The target was sheep beta-lactoglobulin-1/B, a milk whey protein of the lipocalin family. Its binding site comprised an exposed strand, an adjoining helix and nearby loops, and the binder was a nanobody (VHH).

Target sequence: IIVTQTMKGLDIQKVAGTWHSLAMAASDISLLDAQSAPLRVYVEELKPTPEGNLEILLQKWENGECAQKKIIAEKTKIPAVFKIDALNENKVLVLDTDYKKYLLFCMENSAEPEQSLACQCLVRTPEVDNEALEKFDKALKALPMHIRLAFNPTQLEGQCHV

Starting nanobody: QVQLQESGGGLVQPGGSLRLSCAASGFTFSNTDMYWVRQAPEKGLEWVSTIFSFSGTKYYKDSVKGRFTVSRDNAKNTLYLQMNSLKPEDAAQYYCARIDIDGGIDKLNLYRGQGTQVTVSS

In silico complex, binder last:
Amino acid sequence: IIVTQTMKGLDIQKVAGTWHSLAMAASDISLLDAQSAPLRVYVEELKPTPEGNLEILLQKWENGECAQKKIIAEKTKIPAVFKIDALNENKVLVLDTDYKKYLLFCMENSAEPEQSLACQCLVRTPEVDNEALEKFDKALKALPMHIRLAFNPTQLEGQCHV
Amino acid sequence: QVQLQESGGGLVQPGGSLRLSCAASGFTFSNTDMYWVRQAPEKGLEWVSTIFSFSGTKYYKDSVKGRFTVSRDNAKNTLYLQMNSLKPEDAAQYYCARIDIDGGIDKLNLYRGQGTQVTVSS
């Protein structure tokens, strides 16, 4: 595991609701460098379950259209760490959140962490939040990132940020 | 229109140094993350370095870490790559690049210039 920052005391129930993918970064350019790239995914909503799992509603460009997808992240003994089986990833890690404005998370595949790492800065409103972006870049500094994308407000309001 | 123009390549002996420049125009350079990529003969494009626009954070391919330094001058709309301790395996056409988020649904959204050749020979 190359992501060592996780949010202490995460209350997953408080992340519920609408989110927008303001920025993305990945450890391999090919993960994000095209609209149809494997981890070019746009979060719409986080839905914690009563059991403490997390449903992630997102959009992804596939087969010439913007498709809706749902990923189930299963809780683990560590509150900020979830297990998934999607997008060729097996872990979701919540790095930091204030619940009200921003949330930073990463996905990785434990078998190939340096070739599968993708992280996002989520925001509650479709606006550029420079403080959130600063926290995101600071969190990424120790990670082997090769590409980052950031979106403007018009893009954040469109399907698949178009 | 977006334009990127690389310069500063040339012939150098192993262990030598070169400084590449990339002049940018037609977009807001200060808000754009920038990339260096390279291509050796009969090989695909290889990522070399990234510099974030907002934070200025720099990333390097492992084989060049410690030898290459990426930098930018937002007032001059210019990206730089300082290459020290050059090795024969560094010989390639070097390109500066940006990701075209709005460009299309096909692969390879990298916008790059014409490139500048770096040759390392004994």
């Amino acid at each position: 595991i190359i992501v060592t920052q996780t949010m202490k005391g995460l209350d997953i129930q408080k992340v519920a609701g609408t989110w927008h993918s303001l920025a993305m970064a990945a450890s391999d350019i090919s993960l994000l460098d095209a609209q149809s790239a494997p981890l070019r995914v746009y979060v719409e909503e986080l839905k914690p379950t009563p059991e403490g799992n997390l449903e992630i509603l997102l959009q992804k460009w596939e087969n010439g259209e913007c498709a809706q997808k749902k990923i189930i992240a299963e809780k683990t003994k560590i509150p900020a760490v979830f297990k998934i089986d999607a997008l060729n990833e097996n872990k979701v890690l919540v790095l930091d959140t204030d619940y009200k404005k921003y949330l930073l998370f990463c996905m990785e595949n434990s078998a190939e962490p340096e070739q599968s790492l993708a992280c996002q800065c989520l925001v509650r409103t479709p606006e550029v939040d420079n403080e959130a972006l600063e926290k995101f870049d600071k969190a990424l500094k120790a990670l082997p990132m090769h590409i980052r994308l950031a979106f403007n407000p018009t893009q954040l309001e469109g399907q698949c940020h178009v | 229109q977006v334009q990127l123009q690389e310069s500063g390549g040339g012939l150098v002996q192993p262990g030598g140094s070169l400084r590449l420049s990339c002049a940018a125009s037609g977009f807001t350079f200060s808000n754009t993350d920038m990339y260096w990529v390279r291509q050796a003969p009969e090989k695909g494009l290889e990522w070399v370095s990234t510099i974030f626009s907002f934070s200025g954070t720099k990333y390097y391919k492992d084989s060049v870490k410690g030898r290459f330094t990426v930098s930018r001058d937002n007032a001059k709309n210019t990206l730089y790559l300082q290459m020290n301790s050059l090795k024969p395996e560094d010989a390639a056409q070097y390109y500066c690049a940006r990701i075209d988020i709005d460009g299309g649904i096909d692969k390879l959204n990298l916008y790059r210039g014409q490139g500048t050749q770096v040759t390392v020979s004994s």

All structures and binding changes described here were computed, not observed. Residues are numbered sequentially along each chain, not by an antibody scheme.

At the start, the nanobody's CDR1 met the target strand at I147 and R148, CDR2 lay along the helix from N130 to K141, and CDR3 reached L149, F151 and the loop around Q35. Each variant was built on the best design so far, the incumbent, and compared with it.

## Variant 1: Y35W

With Y35W, the nanobody was predicted to bind far less avidly. In CDR1, Y35 had rested against target I147 and hydrogen-bonded to the backbone of R148. The variant had no reliable pose. Tryptophan is bulkier and lacks the hydroxyl, so it probably fitted poorly against the strand.

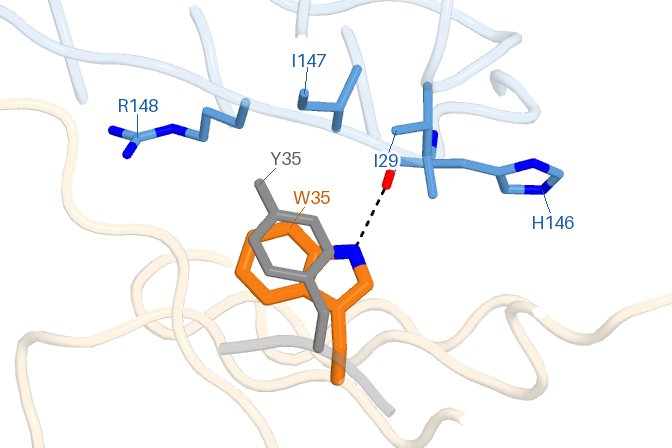
Y35W near target I147 and R148, with the old side chain gray, the new one orange and target residues blue. Here and below, any dashes link polar atoms that lie close in one sampled model; the discussion ignores those that don't recur across predictions.

## Variant 2: F52D/Y59N/L108G

The F52D/Y59N/L108G variant was expected to bind much less tightly than the incumbent. In CDR2, F52 had packed against target L140 and R148, while Y59 touched M145 and bonded to the L140 backbone. CDR3's L108 had only grazed the target. No dependable complex emerged. Replacing two aromatic rings with small polar groups plausibly removed important packing, though no single mutation could be blamed.

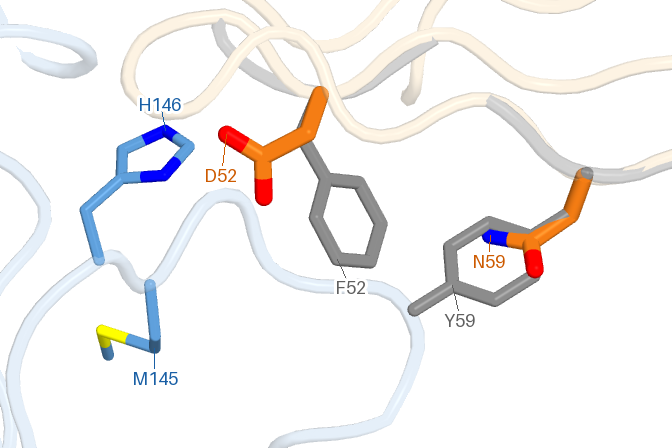
F52D and Y59N near target M145 and H146, with the old binder overlaid on the new pose.

## Variant 3: D33Q/I101F/D102Q

The binder bearing D33Q/I101F/D102Q stuck to the target far worse in the prediction. Binder D33, in CDR1, had formed a salt bridge with target R148. In CDR3, I101 had contacted target L149 and F151, and D102 had hydrogen-bonded to Q155. Two charges vanished as a larger ring arrived, and the pose was too uncertain to separate their effects.

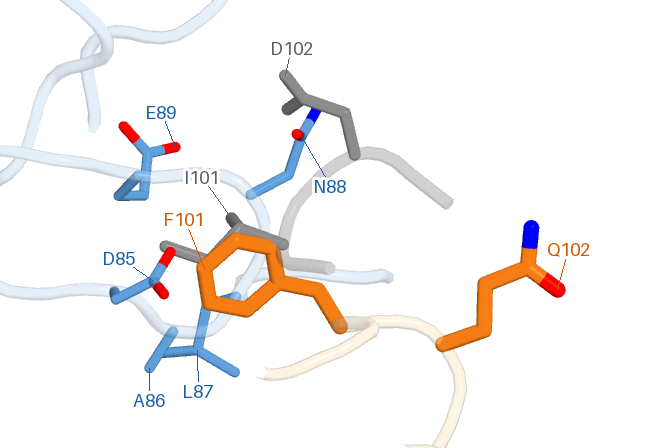
I101F and D102Q with target D85 to E89, the old binder superimposed on the new pose.

## Variant 4: S53D/F54L/G104S

For S53D/F54L/G104S, computed binding deteriorated. In CDR2, D53 turned a hydrogen bond with target R148 into a salt bridge, but L54 kept only L133 of the phenylalanine's partners N130, L133 and E134. Position 104 in CDR3 still just brushed target Q35. Elsewhere some contacts formed, while binder T57 left target K141. Reduced packing on the helix may have outweighed the new charge pair.

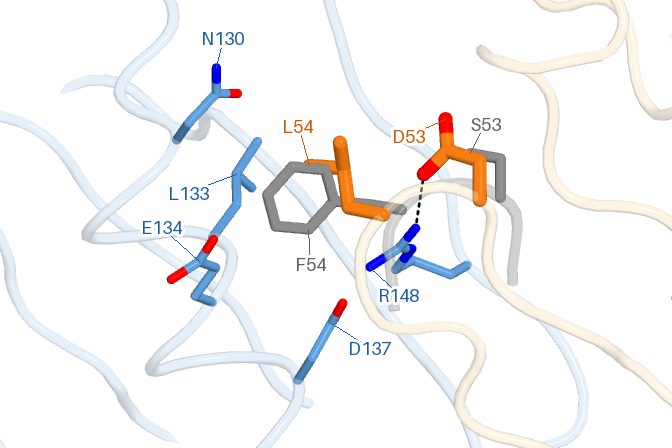
F54L and S53D beside target L133, E134 and R148.

## Variant 5: D33Q

When D33Q alone was put into the binder, predicted affinity fell sharply. The nanobody could no longer be placed with confidence. Glutamine can form hydrogen bonds but cannot balance the charge of target R148, which suggested that the salt bridge mattered. This mutation could by itself have accounted for variant 3.

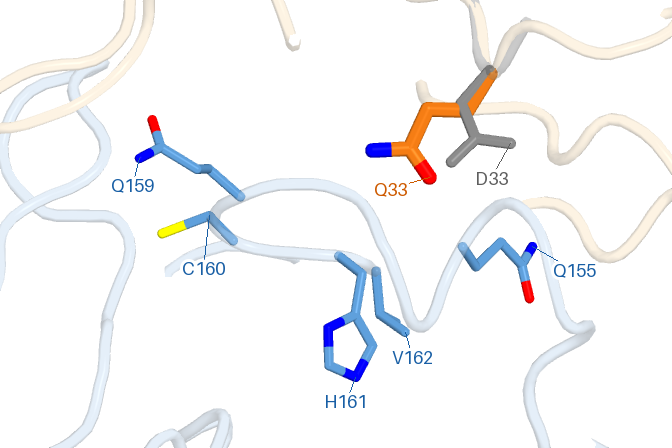
D33Q with target Q155 and Q159 to V162, the old binder laid over the new pose.

## Variant 6: Y59M

In the Y59M variant, the modelled hold on the target was weaker. Methionine kept contact with target M145 and added P144, but lost the hydrogen bond to the L140 backbone. Binder S53, S55 and T57 also lost contacts, although CDR3 gained some. The tyrosine's polar tip may have helped to seat CDR2.

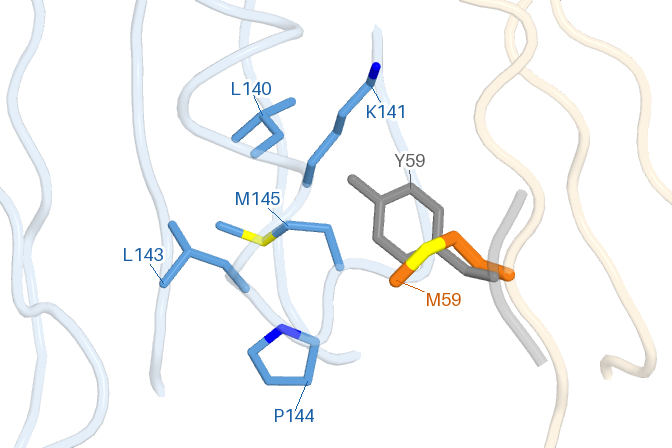
Y59M among target L140, P144 and M145.

## Variant 7: I105T

With I105T, the nanobody was predicted to bind far more avidly, and this variant became the incumbent. In CDR3, I105 had packed against target Q35 and W61, whereas threonine only skimmed Q35. Binder N109 gained a hydrogen bond to target R40, while S53 and T57 lost contacts. A smaller, polar residue may have let the loop settle better, but the contacts did not explain so large a gain.

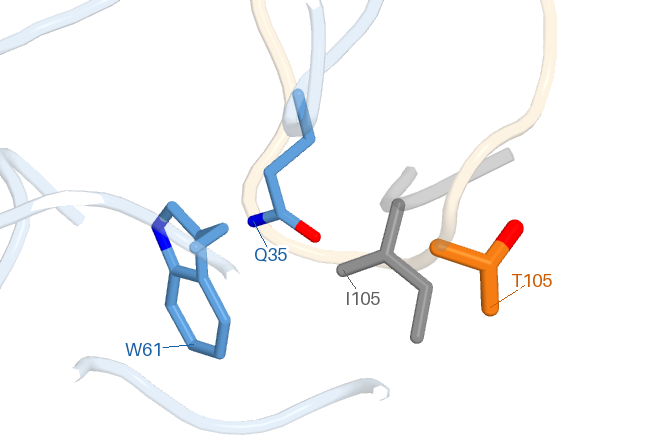
I105T beside target Q35 and W61.

## Variant 8: N109V

The N109V variant was expected to bind far less tightly than the incumbent. CDR3's N109 had bonded to target R40 and lain against target D33, pairing with it backbone to backbone. No trustworthy pose remained. Valine has no polar group and branches close to the main chain, so it may have distorted the loop.

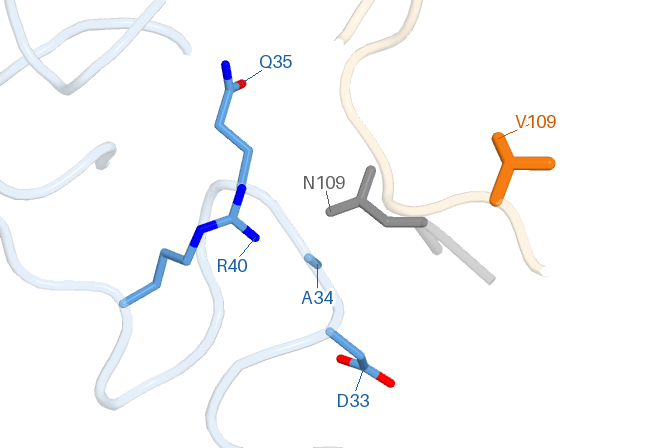
N109V near target D33 and R40.

## Variant 9: Y35L/F52Y/N109V

The binder bearing Y35L/F52Y/N109V was modelled as sticking much worse. Leucine removed the hydroxyl available to the target R148 backbone, and Y52 added one where phenylalanine had met target L140. The new contacts could not be determined. Since N109V had been damaging alone, little could be learned about its companions.

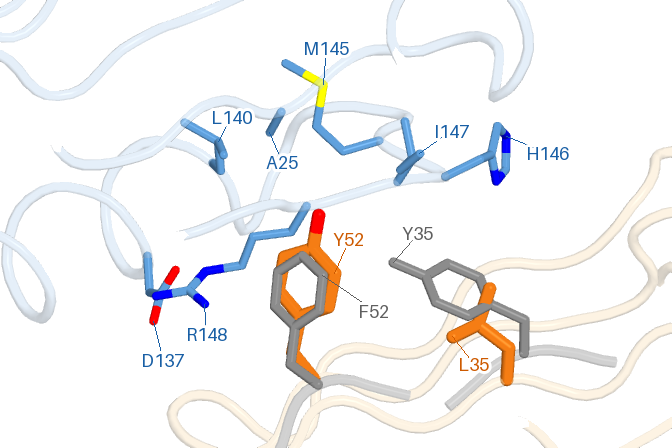
F52Y and Y35L near target L140, I147 and R148.

## Variant 10: Y59W/I101M/G104P

For Y59W/I101M/G104P, predicted binding was essentially unchanged, and the incumbent stayed. W59 packed against target L143, P144 and H146 and bonded to the backbone of M145 instead of L140. M101 kept target L149 and F151 and added R40 and Q155, while P104 made no lasting contact. Unlike methionine at 59, tryptophan can donate a hydrogen bond, which may explain why it was tolerated here.

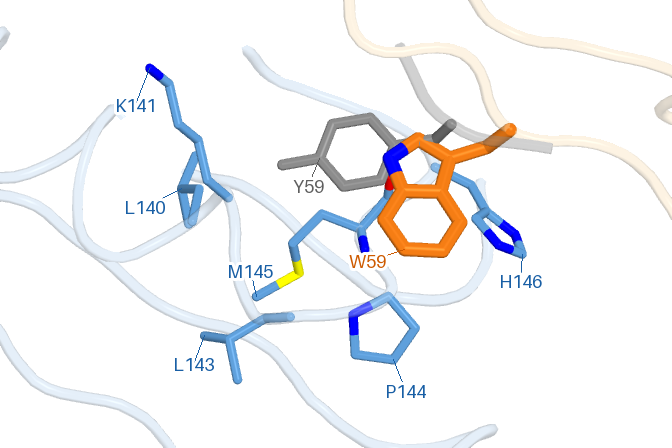
Y59W beside target L143 to H146.

## Variant 11: G103P/G104E/D106G

When G103P/G104E/D106G went into CDR3, computed affinity held, and the mutations were not kept. P103 grazed target V162, E104 found no steady partner, and G106 exchanged the aspartate's hydrogen bond to target S36 for a backbone bond to R40. Binder N109 lost its hydrogen bonds as CDR2 gained helix contacts, so gains and losses may have cancelled.

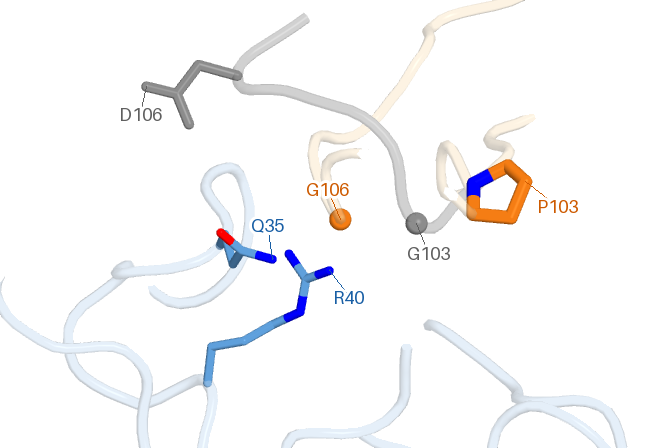
D106G and G103P near target Q35 and R40, with the old binder overlaid on the new pose.

## Variant 12: T50L

In the T50L variant, the predicted hold was stronger, and the mutation joined I105T in the incumbent. CDR2's T50 had touched target H146 and bonded to its backbone. Leucine packed against both H146 and I147, while framework W47 took up a bond to that backbone. The larger hydrophobic side chain probably covered the strand better. Binder N109 again lost its hydrogen bonds, suggesting that their loss alone had not explained N109V.

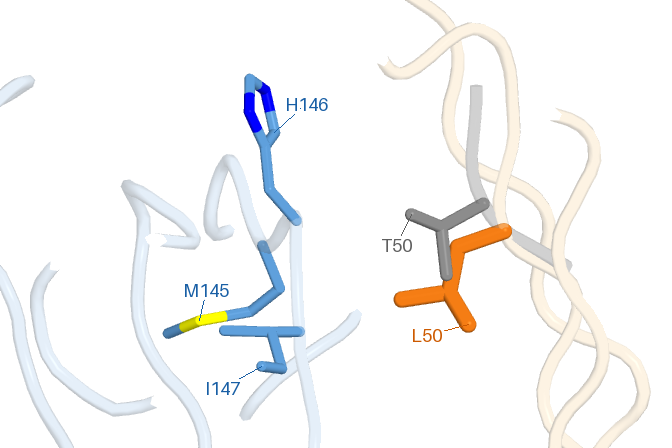
T50L against target M145, H146 and I147.

## Variant 13: F52W/F54L/K58T

With F52W/F54L/K58T, the nanobody was predicted to bind much as before, leaving the incumbent in place. W52 added target D137 and M145 to its partners, L54 added L133, and position 58 stayed clear of the target. Several CDR3 contacts disappeared, perhaps offsetting the broader CDR2 packing.

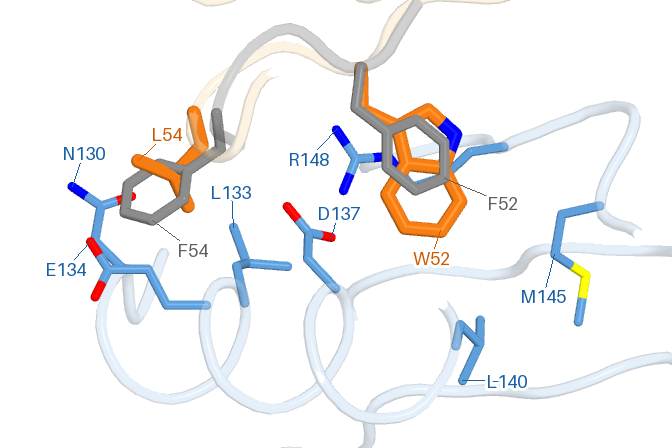
F52W and F54L near target L133, D137, M145 and R148.

## Variant 14: F54N

The F54N variant was expected to bind about as well as the incumbent and was not retained. Phenylalanine had leaned on target E134, whereas asparagine made no persistent contact. Some CDR3 contacts shifted too, but the ring apparently contributed little.

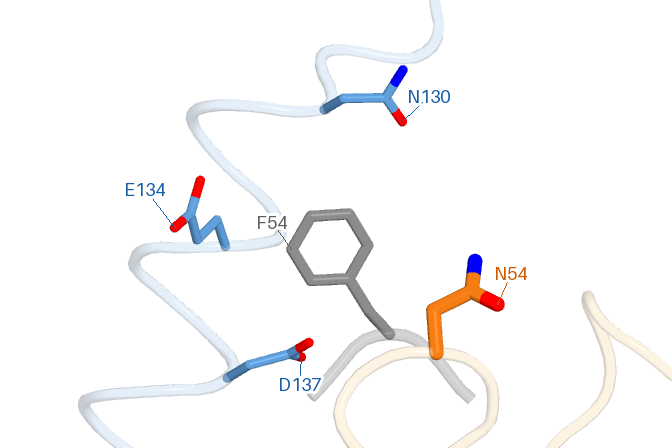
F54N near target N130, E134 and D137.

## Variant 15: F54L/S55T/T57I

The binder bearing F54L/S55T/T57I was predicted to stick better and became the incumbent. L54 reached target L133 as well as E134. T55 preserved the serine's hydrogen bond to target D137 and added packing on E134, while I57 touched D137 in addition to K141. These side chains plausibly covered the nonpolar stems of the helix's charged residues, although the gain could be credited only to the trio.

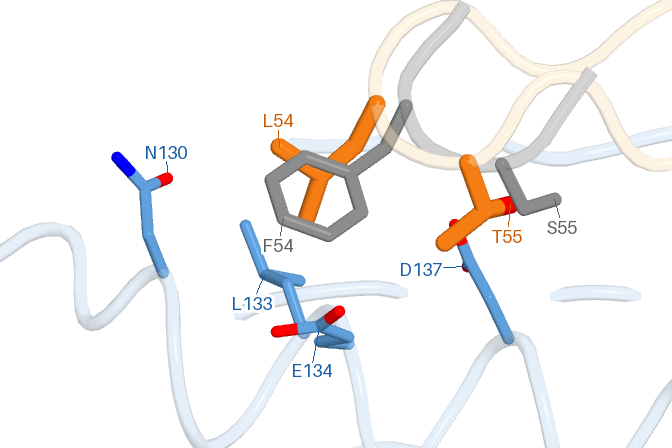
F54L and S55T along target L133, E134 and D137.

## Variant 16: F52W

When F52W was introduced alone, modelled affinity held steady, and the incumbent remained. Tryptophan retained contacts with target D137, L140 and R148 and added M145, while binder S53 gained hydrogen bonds to R148. There seemed to be room for a larger ring, but the extra contacts brought no clear benefit.

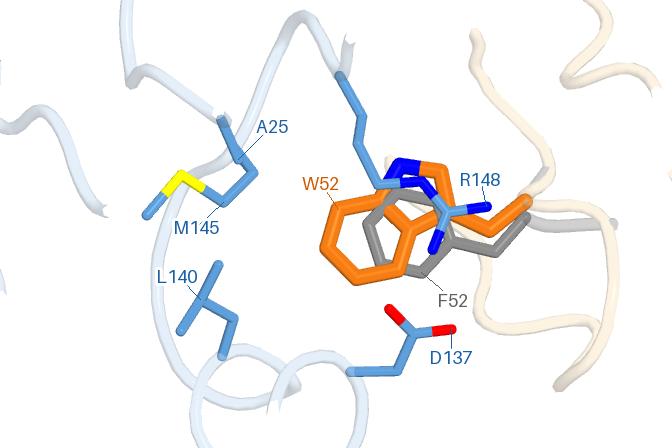
F52W among target D137, L140, M145 and R148.

## What the target wanted

The best design carried T50L/F54L/S55T/T57I/I105T and was predicted to bind far better than the starting nanobody.

Final sequence: QVQLQESGGGLVQPGGSLRLSCAASGFTFSNTDMYWVRQAPEKGLEWVSLIFSLTGIKYYKDSVKGRFTVSRDNAKNTLYLQMNSLKPEDAAQYYCARIDIDGGTDKLNLYRGQGTQVTVSS

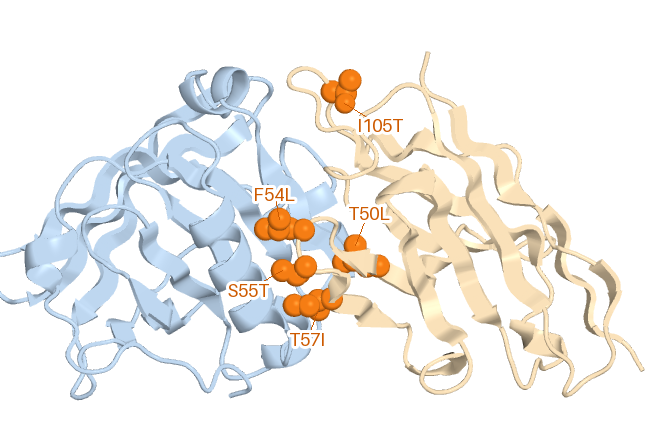
The final complex, with the target pale blue, the binder pale orange and side chains that differ from the start as orange spheres.

Along the target strand, the predictions favored an acidic residue at binder position 33 to pair with R148, tyrosine at 35 to bond to the backbone, and leucine at 50 over H146 and I147, supported by framework W47. Toward the helix, they favored phenylalanine or tryptophan at binder position 52, an aromatic hydrogen-bond donor at 59, and L54, T55 and I57 together. In CDR3, I99 and I101 supplied hydrophobic contacts, threonine was strongly preferred to isoleucine at 105, and positions 103, 104 and 106 tolerated joint replacement.

The changes to avoid, by these predictions, were neutralizing binder D33, enlarging Y35 to tryptophan, removing the hydrogen-bond donor at 59 and placing valine at 109.